# Tuning a minibinder against a bacterial DUF4123 protein

The target, a bacterial DUF4123 domain-containing protein: MLFPMPLERMLDAQGRPYFLWDNDLTLEQFLERLRDPDPVVRGYCTAKLLRQARPDDALQFVTFAEIDALWPFIDRHLGREREFWTWLLARWRSLRRVAG

The starting binder, 85 residues long: QASRSEIERAAAFMFFLLLLVALEQALGPDASPETREKLLRAVHEEFKSGDYRKFFPDDFGGPGFPEFLRRMSYEDFLRLVRLFQ

Predicted starting complex, target first:
């Protein structure tokens, strides 16, 4: 496998990931929010992940299928990254159709 | 620890990696070899189209690298895929 970033390179000494600079959440706490039963909470947190992490890092925590299912709750929070994630998600959707 | 050259190469391969992640997530665990080949050819066509360039600087990965990705043969593409497996 070529070069996945190890989780420890993403986290500080307190277990806080680099992409959550605007709060004190540890990765564990953030992952709980990514599993919240409320799609508003999941969508907001997923959008923060997609907006603030490198795309390859973000895909270590969420799948395209999860992004697709939550898309109405995600896309309005993506700001400048909306065009890129819309394009990338469309690539996955196209490949899904080919897979059949 | 990474040198500048290594950082540039890593950035240049990020888009390639993202499409391979999309391919793997679009497959199922029991996908036939034929289905896998169809998806690989579809991803290769994405590189040939060059549509990804709107999201990256014209010289990402260094001079000539985006054009290399556009021009690589299917066999060269498969060699790169094996590096990510």
């Amino acid at each position: 496998m070529l070069f996945p970033m190890p989780l420890e390179r993403m986290l500080d000494a307190q277990g806080r990931p680099y992409f959550l600079w605007d709060n004190d959440l540890t990765l564990e706490q953030f992952l709980e929010r990514l599993r919240d039963p409320d799609p508003v909470v999941r969508g907001y947190c997923t959008a923060k992940l997609l907006r603030q992490a490198r795309p390859d890092d973000a895909l270590q925590f969420v799948t395209f299928a999860e992004i697709d299912a939550l898309w109405p709750f995600i896309d309005r929070h993506l700001g400048r990254e909306r065009e890129f994630w819309t394009w990338l998600l469309a690539r996955w959707r196209s490949l899904r159709r080919v897979a059949g | 620890q990474a040198s500048r050259s290594e950082i540039e190469r890593a950035a240049a391969f990020m888009f390639f990696l993202l499409l391979l992640v999309a391919l793997e997530q679009a497959l199922g665990p029991d996908a036939s070899p034929e289905t896998r080949e169809k998806l690989l050819r579809a991803v290769h066509e994405e590189f040939k189209s060059g549509d990804y360039r709107k999201f990256f600087p014209d010289d990402f990965g260094g001079p000539g690298f985006p054009e290399f990705l556009r021009r690589m043969s299917y066999e060269d593409f498969l060699r790169l895929v094996r590096l990510f497996q």

The site is largely helical. On the target, it includes the hydrophobic residues F64, F84, W87, L88, W92 and L95, along with charged ones such as D56, E83 and R91. The binder meets it mainly with its first three helices. Every swap below is made in the binder.

All structures and outcomes here are computed predictions, and none comes from an experiment.

## 1. M14Y and Q25V

In the first helix, M14 rests on the target's P55 and D56, while Q25 touches its T63 and hydrogen-bonds to its F64 backbone. Do M14Y and Q25V sacrifice predicted binding strength?

Yes, a great deal. Y14 lies against the target's R54 and D56, and V25 only grazes its W92. Valine's side chain cannot hydrogen-bond, which may matter, but either swap could be responsible.

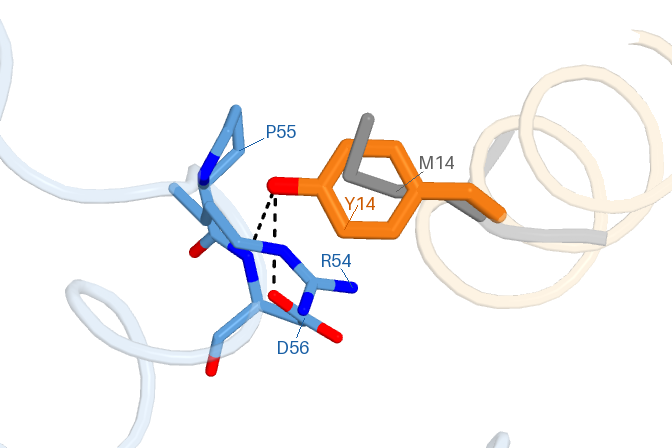
M14Y beside the target's R54, P55 and D56, with the old side chain gray, the new one orange and target residues blue. These views use one predicted model apiece and draw its polar contacts as dashes; the text counts only contacts that most of the models share.

## 2. F55H

F55, in the third helix, packs against the target's E83, F84 and W87. Is the F55H mutant predicted to bind less or more avidly than the starting design?

Less avidly. H55 touches and hydrogen-bonds to W87 but leaves E83 and F84. The new bond apparently does not repay the lost packing.

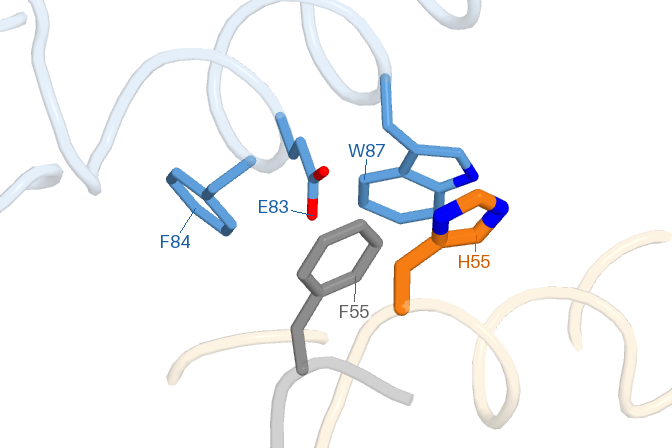
F55H with the target's E83, F84 and W87.

## 3. Y52W

Nearby, Y52 leans on the target's W87. Assume Y52W is introduced: is binding predicted to drop?

No, it is predicted to rise, and this becomes the best design so far. W52 keeps the same partner, while the binder's F15 gains the target's F84 and its K54 gains W87. A less polar ring may suit this spot, though the contacts do not settle why.

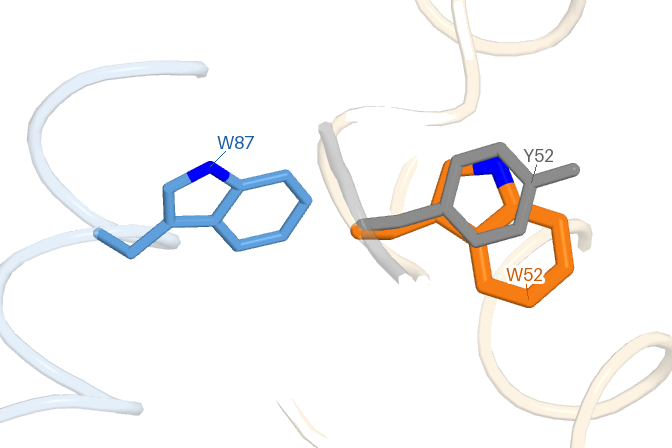
Y52W with the target's W87.

## 4. A26V

A26, in the first helix, touches the target's L95 and R96, with a backbone hydrogen bond to R96. Which direction does predicted binding move with A26V?

It stays about flat, so alanine remains. V26 adds the target's W92 but loses the hydrogen bond, perhaps an even trade.

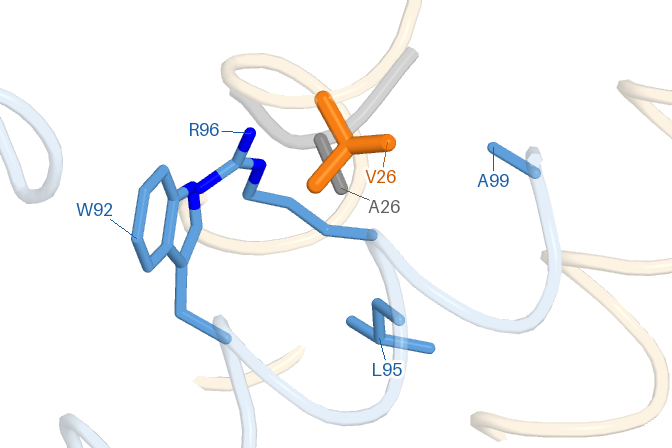
A26V with the target's W92, L95, R96 and A99.

## 5. A22L and F55E

The first helix's A22 sits against the target's F64 and W92, and F55 covers its E83, F84 and W87. Do A22L and F55E cost predicted binding strength?

Yes, heavily, and the mutant cannot be placed on the target with confidence. Leucine could crowd the aromatic rings, or glutamate could repel E83; the pair does not tell us which.

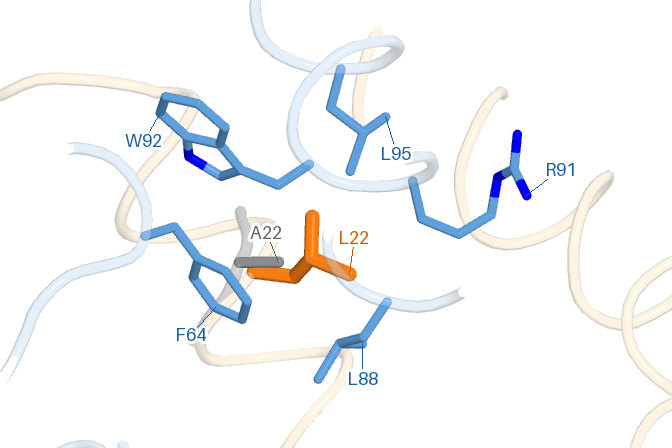
A22L with the target's F64, L88, R91, W92 and L95.

## 6. Q25N

Q25 touches the target's T63 and F64 and hydrogen-bonds to the F64 backbone. Should we expect Q25N to bind less or more avidly than the best design so far?

Far less avidly, by prediction, and no reliable binding arrangement emerges. Asparagine offers the same amide on a chain one carbon shorter, so reach probably matters here.

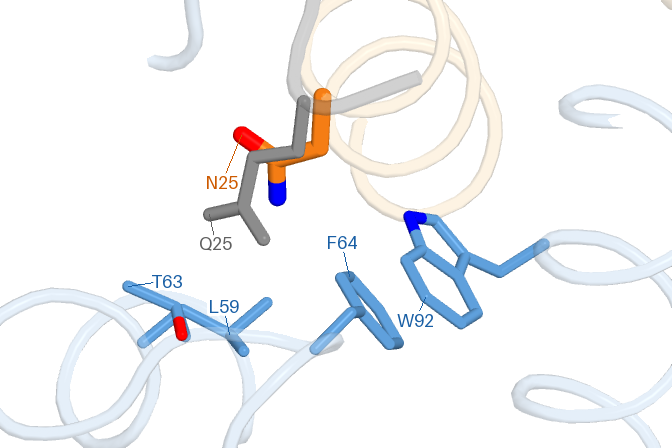
Q25N with the target's L59, T63, F64 and W92.

## 7. L23Y and F55Y

L23, in the first helix, only brushes the target's L95, whereas F55 lies across its E83, F84 and W87. Suppose we make L23Y and F55Y: is binding predicted to drop?

Yes, sharply. Both tyrosines keep the old partners, though the binder's D51 and K54 lose hold of W87. The contacts explain little, and neither swap can be singled out.

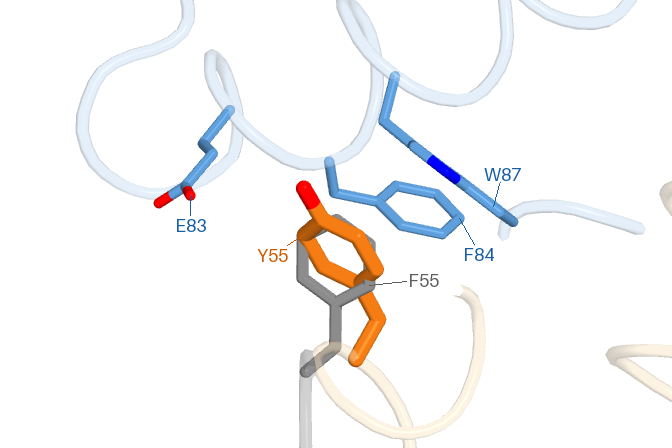
F55Y with the target's E83, F84 and W87.

## 8. L18Q and L39Q

L18, in the first helix, nestles among the target's P55, D56, F84 and L88. L39, in the second, meets its L95, V98 and A99. Which way does predicted binding go with L18Q and L39Q?

Steeply downward, leaving no trustworthy model of the complex. Polar amides probably fit poorly on these mostly oily patches, although their separate effects are unknown.

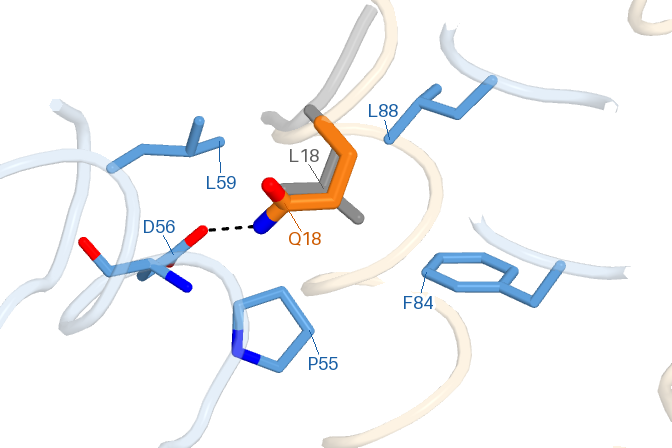
L18Q with the target's P55, D56, L59, F84 and L88.

## 9. A22M

A22 presents just a methyl group to the target's F64 and W92. Does A22M sacrifice predicted strength?

Yes, by a wide margin. M22 additionally reaches the target's L88, R91 and L95, but the binder's L18 loses F84 and L88, and its L19 loses R91. The longer side chain seems to displace its neighbors from the target, so more contact at one position need not help.

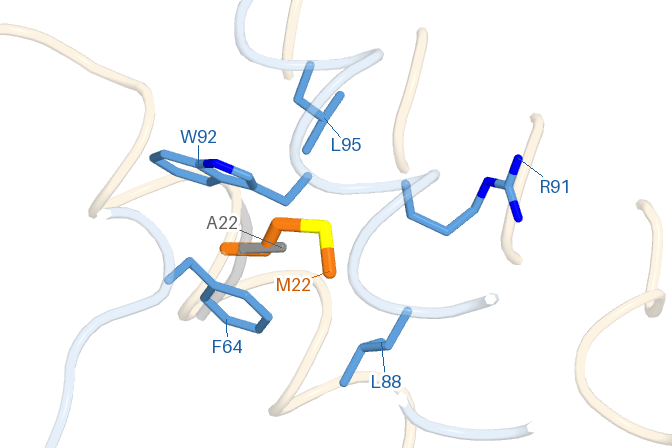
A22M with the target's F64, L88, R91, W92 and L95.

## 10. L20F and Q25S

L20, in the first helix, has no consistent partner on the target, while Q25 meets its T63 and F64. With L20F and Q25S, is the mutant predicted to bind less or more avidly than the best design so far?

Much less avidly. F20 finds no lasting partner either, and S25 hydrogen-bonds to the target's W92 instead of F64. Given Q25N, the shortened side chain is the likelier cause, though it is not isolated here.

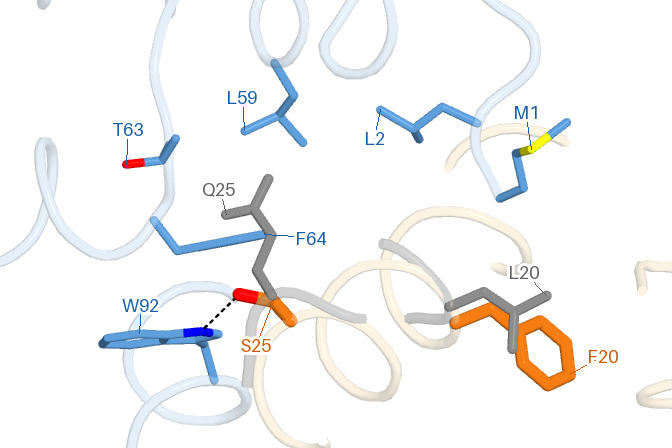
Q25S and L20F with the target's M1, L2, L59, T63, F64 and W92.

## 11. M14L and F15V

M14 now just skims the target's P55, and neighboring F15 packs on its F84 and W87. Assume M14L and F15V go in: is binding predicted to drop?

No, it is predicted to rise, and both swaps join Y52W in the best design so far. L14 settles on the target's D56, V15 barely reaches its W87, and the binder's L19 gains contact with W87. Trimming bulk may let the helix sit better, but the credit belongs to the pair.

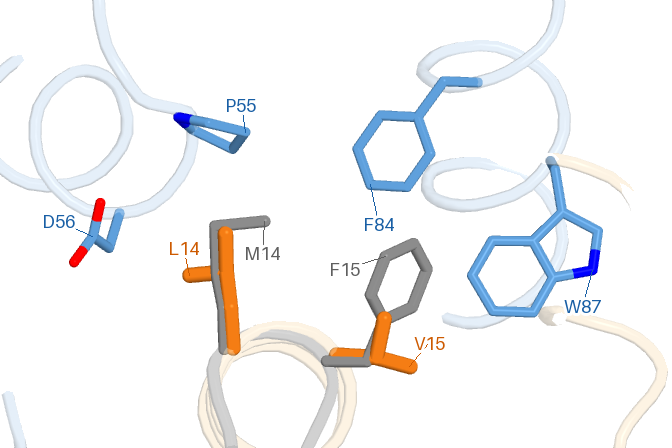
M14L and F15V with the target's P55, D56, F84 and W87.

## 12. L23A and W52F

L23 grazes the target's L95, and W52 rests on its W87. Where does predicted binding move with L23A and W52F?

Essentially nowhere, and neither swap is kept. A23 still grazes L95 and F52 still meets W87, suggesting that phenylalanine can do tryptophan's job.

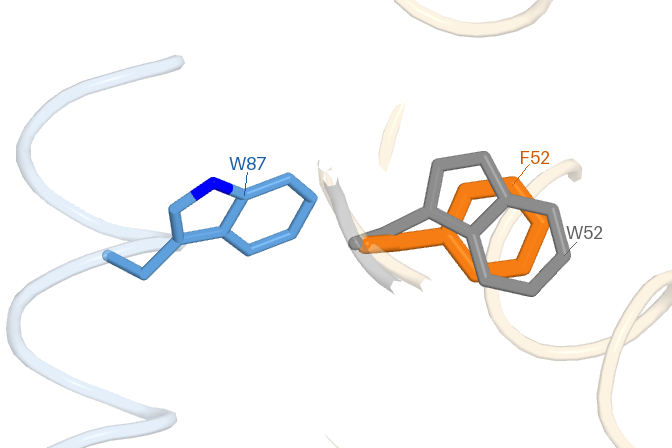
W52F with the target's W87.

## 13. L19S and L23F

In the first helix, L19 lies against the target's W87 and R91, with L23 at the fringe of its L95. Do L19S and L23F give up predicted strength?

Yes, a lot. S19 loses both partners, F23 remains marginal, and the binder's L18 leaves the target's F84. Lost leucine packing is a plausible cause, but a bulky ring at 23 could also contribute.

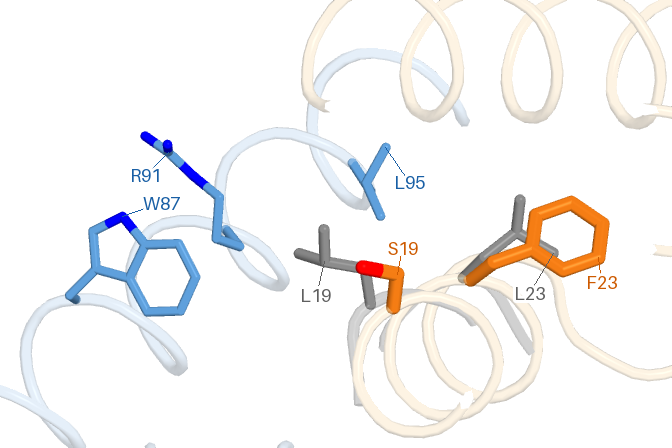
L19S and L23F with the target's W87, R91 and L95.

## 14. L17N and K54N

The first helix's L17 touches L2 in a target loop, and the third helix's K54 brushes the target's W87. Is the mutant with L17N and K54N expected to bind less or more avidly than the best design so far?

About equally avidly in the prediction, so it is set aside. N17 only skims the target's D56, and N54 has no stable contact. Both positions appear peripheral.

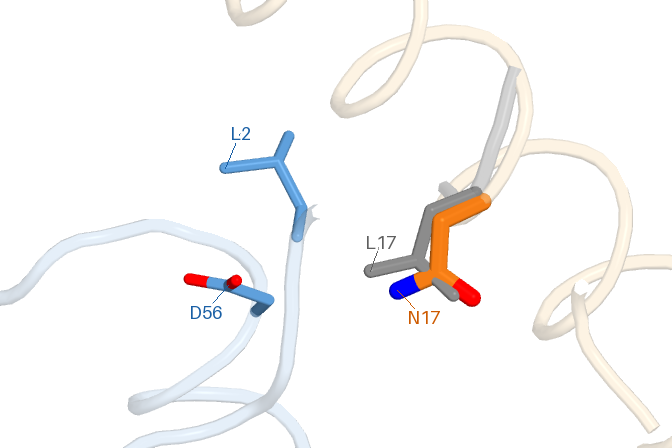
L17N with the target's L2 and D56.

## 15. L17R and D30N

L17 contacts the target's L2, while D30 sits in a binder loop without a regular partner. If L17R and D30N are introduced, is binding predicted to drop?

No, it is predicted to stay roughly level, and neither is kept. R17 touches the target's L2 and F3 and forms a salt bridge with its D56, but also approaches its positive R54. Attraction and repulsion may cancel. N30 stays unengaged.

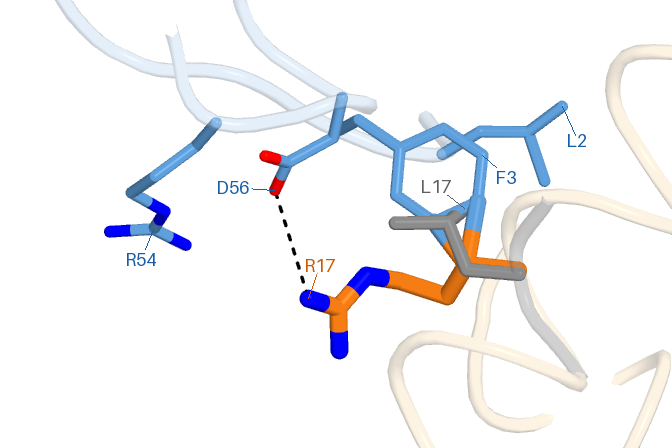
L17R with the target's L2, F3, R54 and D56.

## 16. L23A

L23 makes only glancing contact with the target's L95. Which direction does predicted binding move with L23A alone?

It stays about flat, and leucine remains. A23 makes the same faint contact, so leucine's extra carbons seem to add little. This also suggests that W52F was close to neutral on its own.

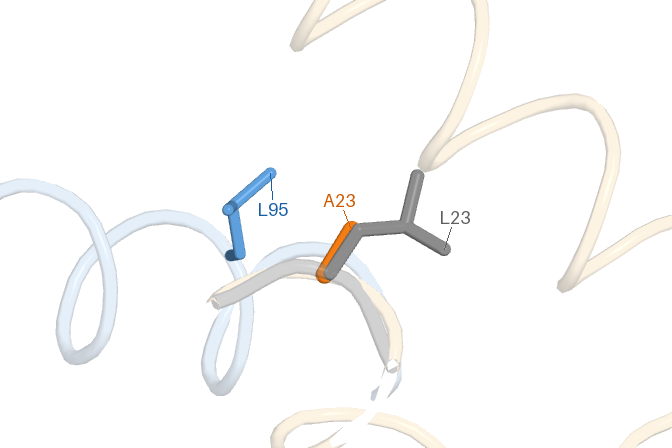
L23A with the target's L95.

## What this target asks of a binder

The best design overall carries M14L, F15V and Y52W, and its predicted binding is far better than the starting design's.

Its sequence: QASRSEIERAAAFLVFLLLLVALEQALGPDASPETREKLLRAVHEEFKSGDWRKFFPDDFGGPGFPEFLRRMSYEDFLRLVRLFQ

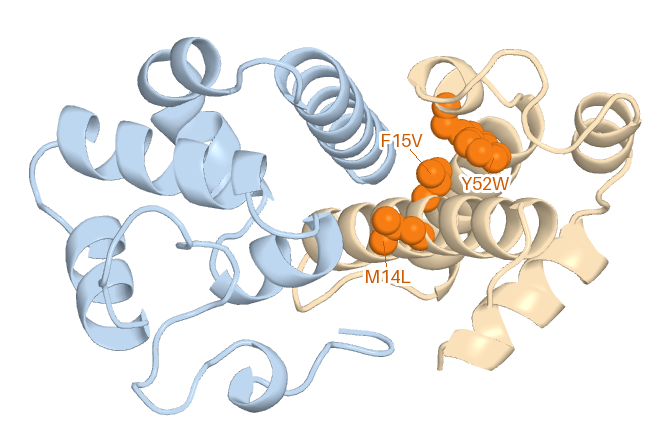
The final complex, with the target pale blue, the binder pale orange and side chains that differ from the start as orange spheres.

The predictions favor a closely fitted, mostly hydrophobic face. The binder's L18 covers the target's P55, D56, F84 and L88, its L19 meets W87 and R91, and its L39 meets L95, V98 and A99. Polar replacements at these positions fare badly, though always in paired swaps. Leucine at 14 with valine at 15 is preferred to the bulkier original pair.

Near the target's F64, the models favor a small alanine at binder position 22 and a glutamine at 25, long enough to hydrogen-bond to the backbone. Around the target's W87, they favor tryptophan or phenylalanine at 52 and phenylalanine at 55. The binder's E46 keeps a salt bridge to the target's R91, although its value is untested.

Binder positions 17, 26, 30 and 54 accept the swaps tried, and 23 accepts alanine, but aromatic rings at 23 appear only in much poorer mutants. Above all, the predictions argue against bulk at 22, a shorter side chain at 25, and trading the packing at 55 for a polar contact.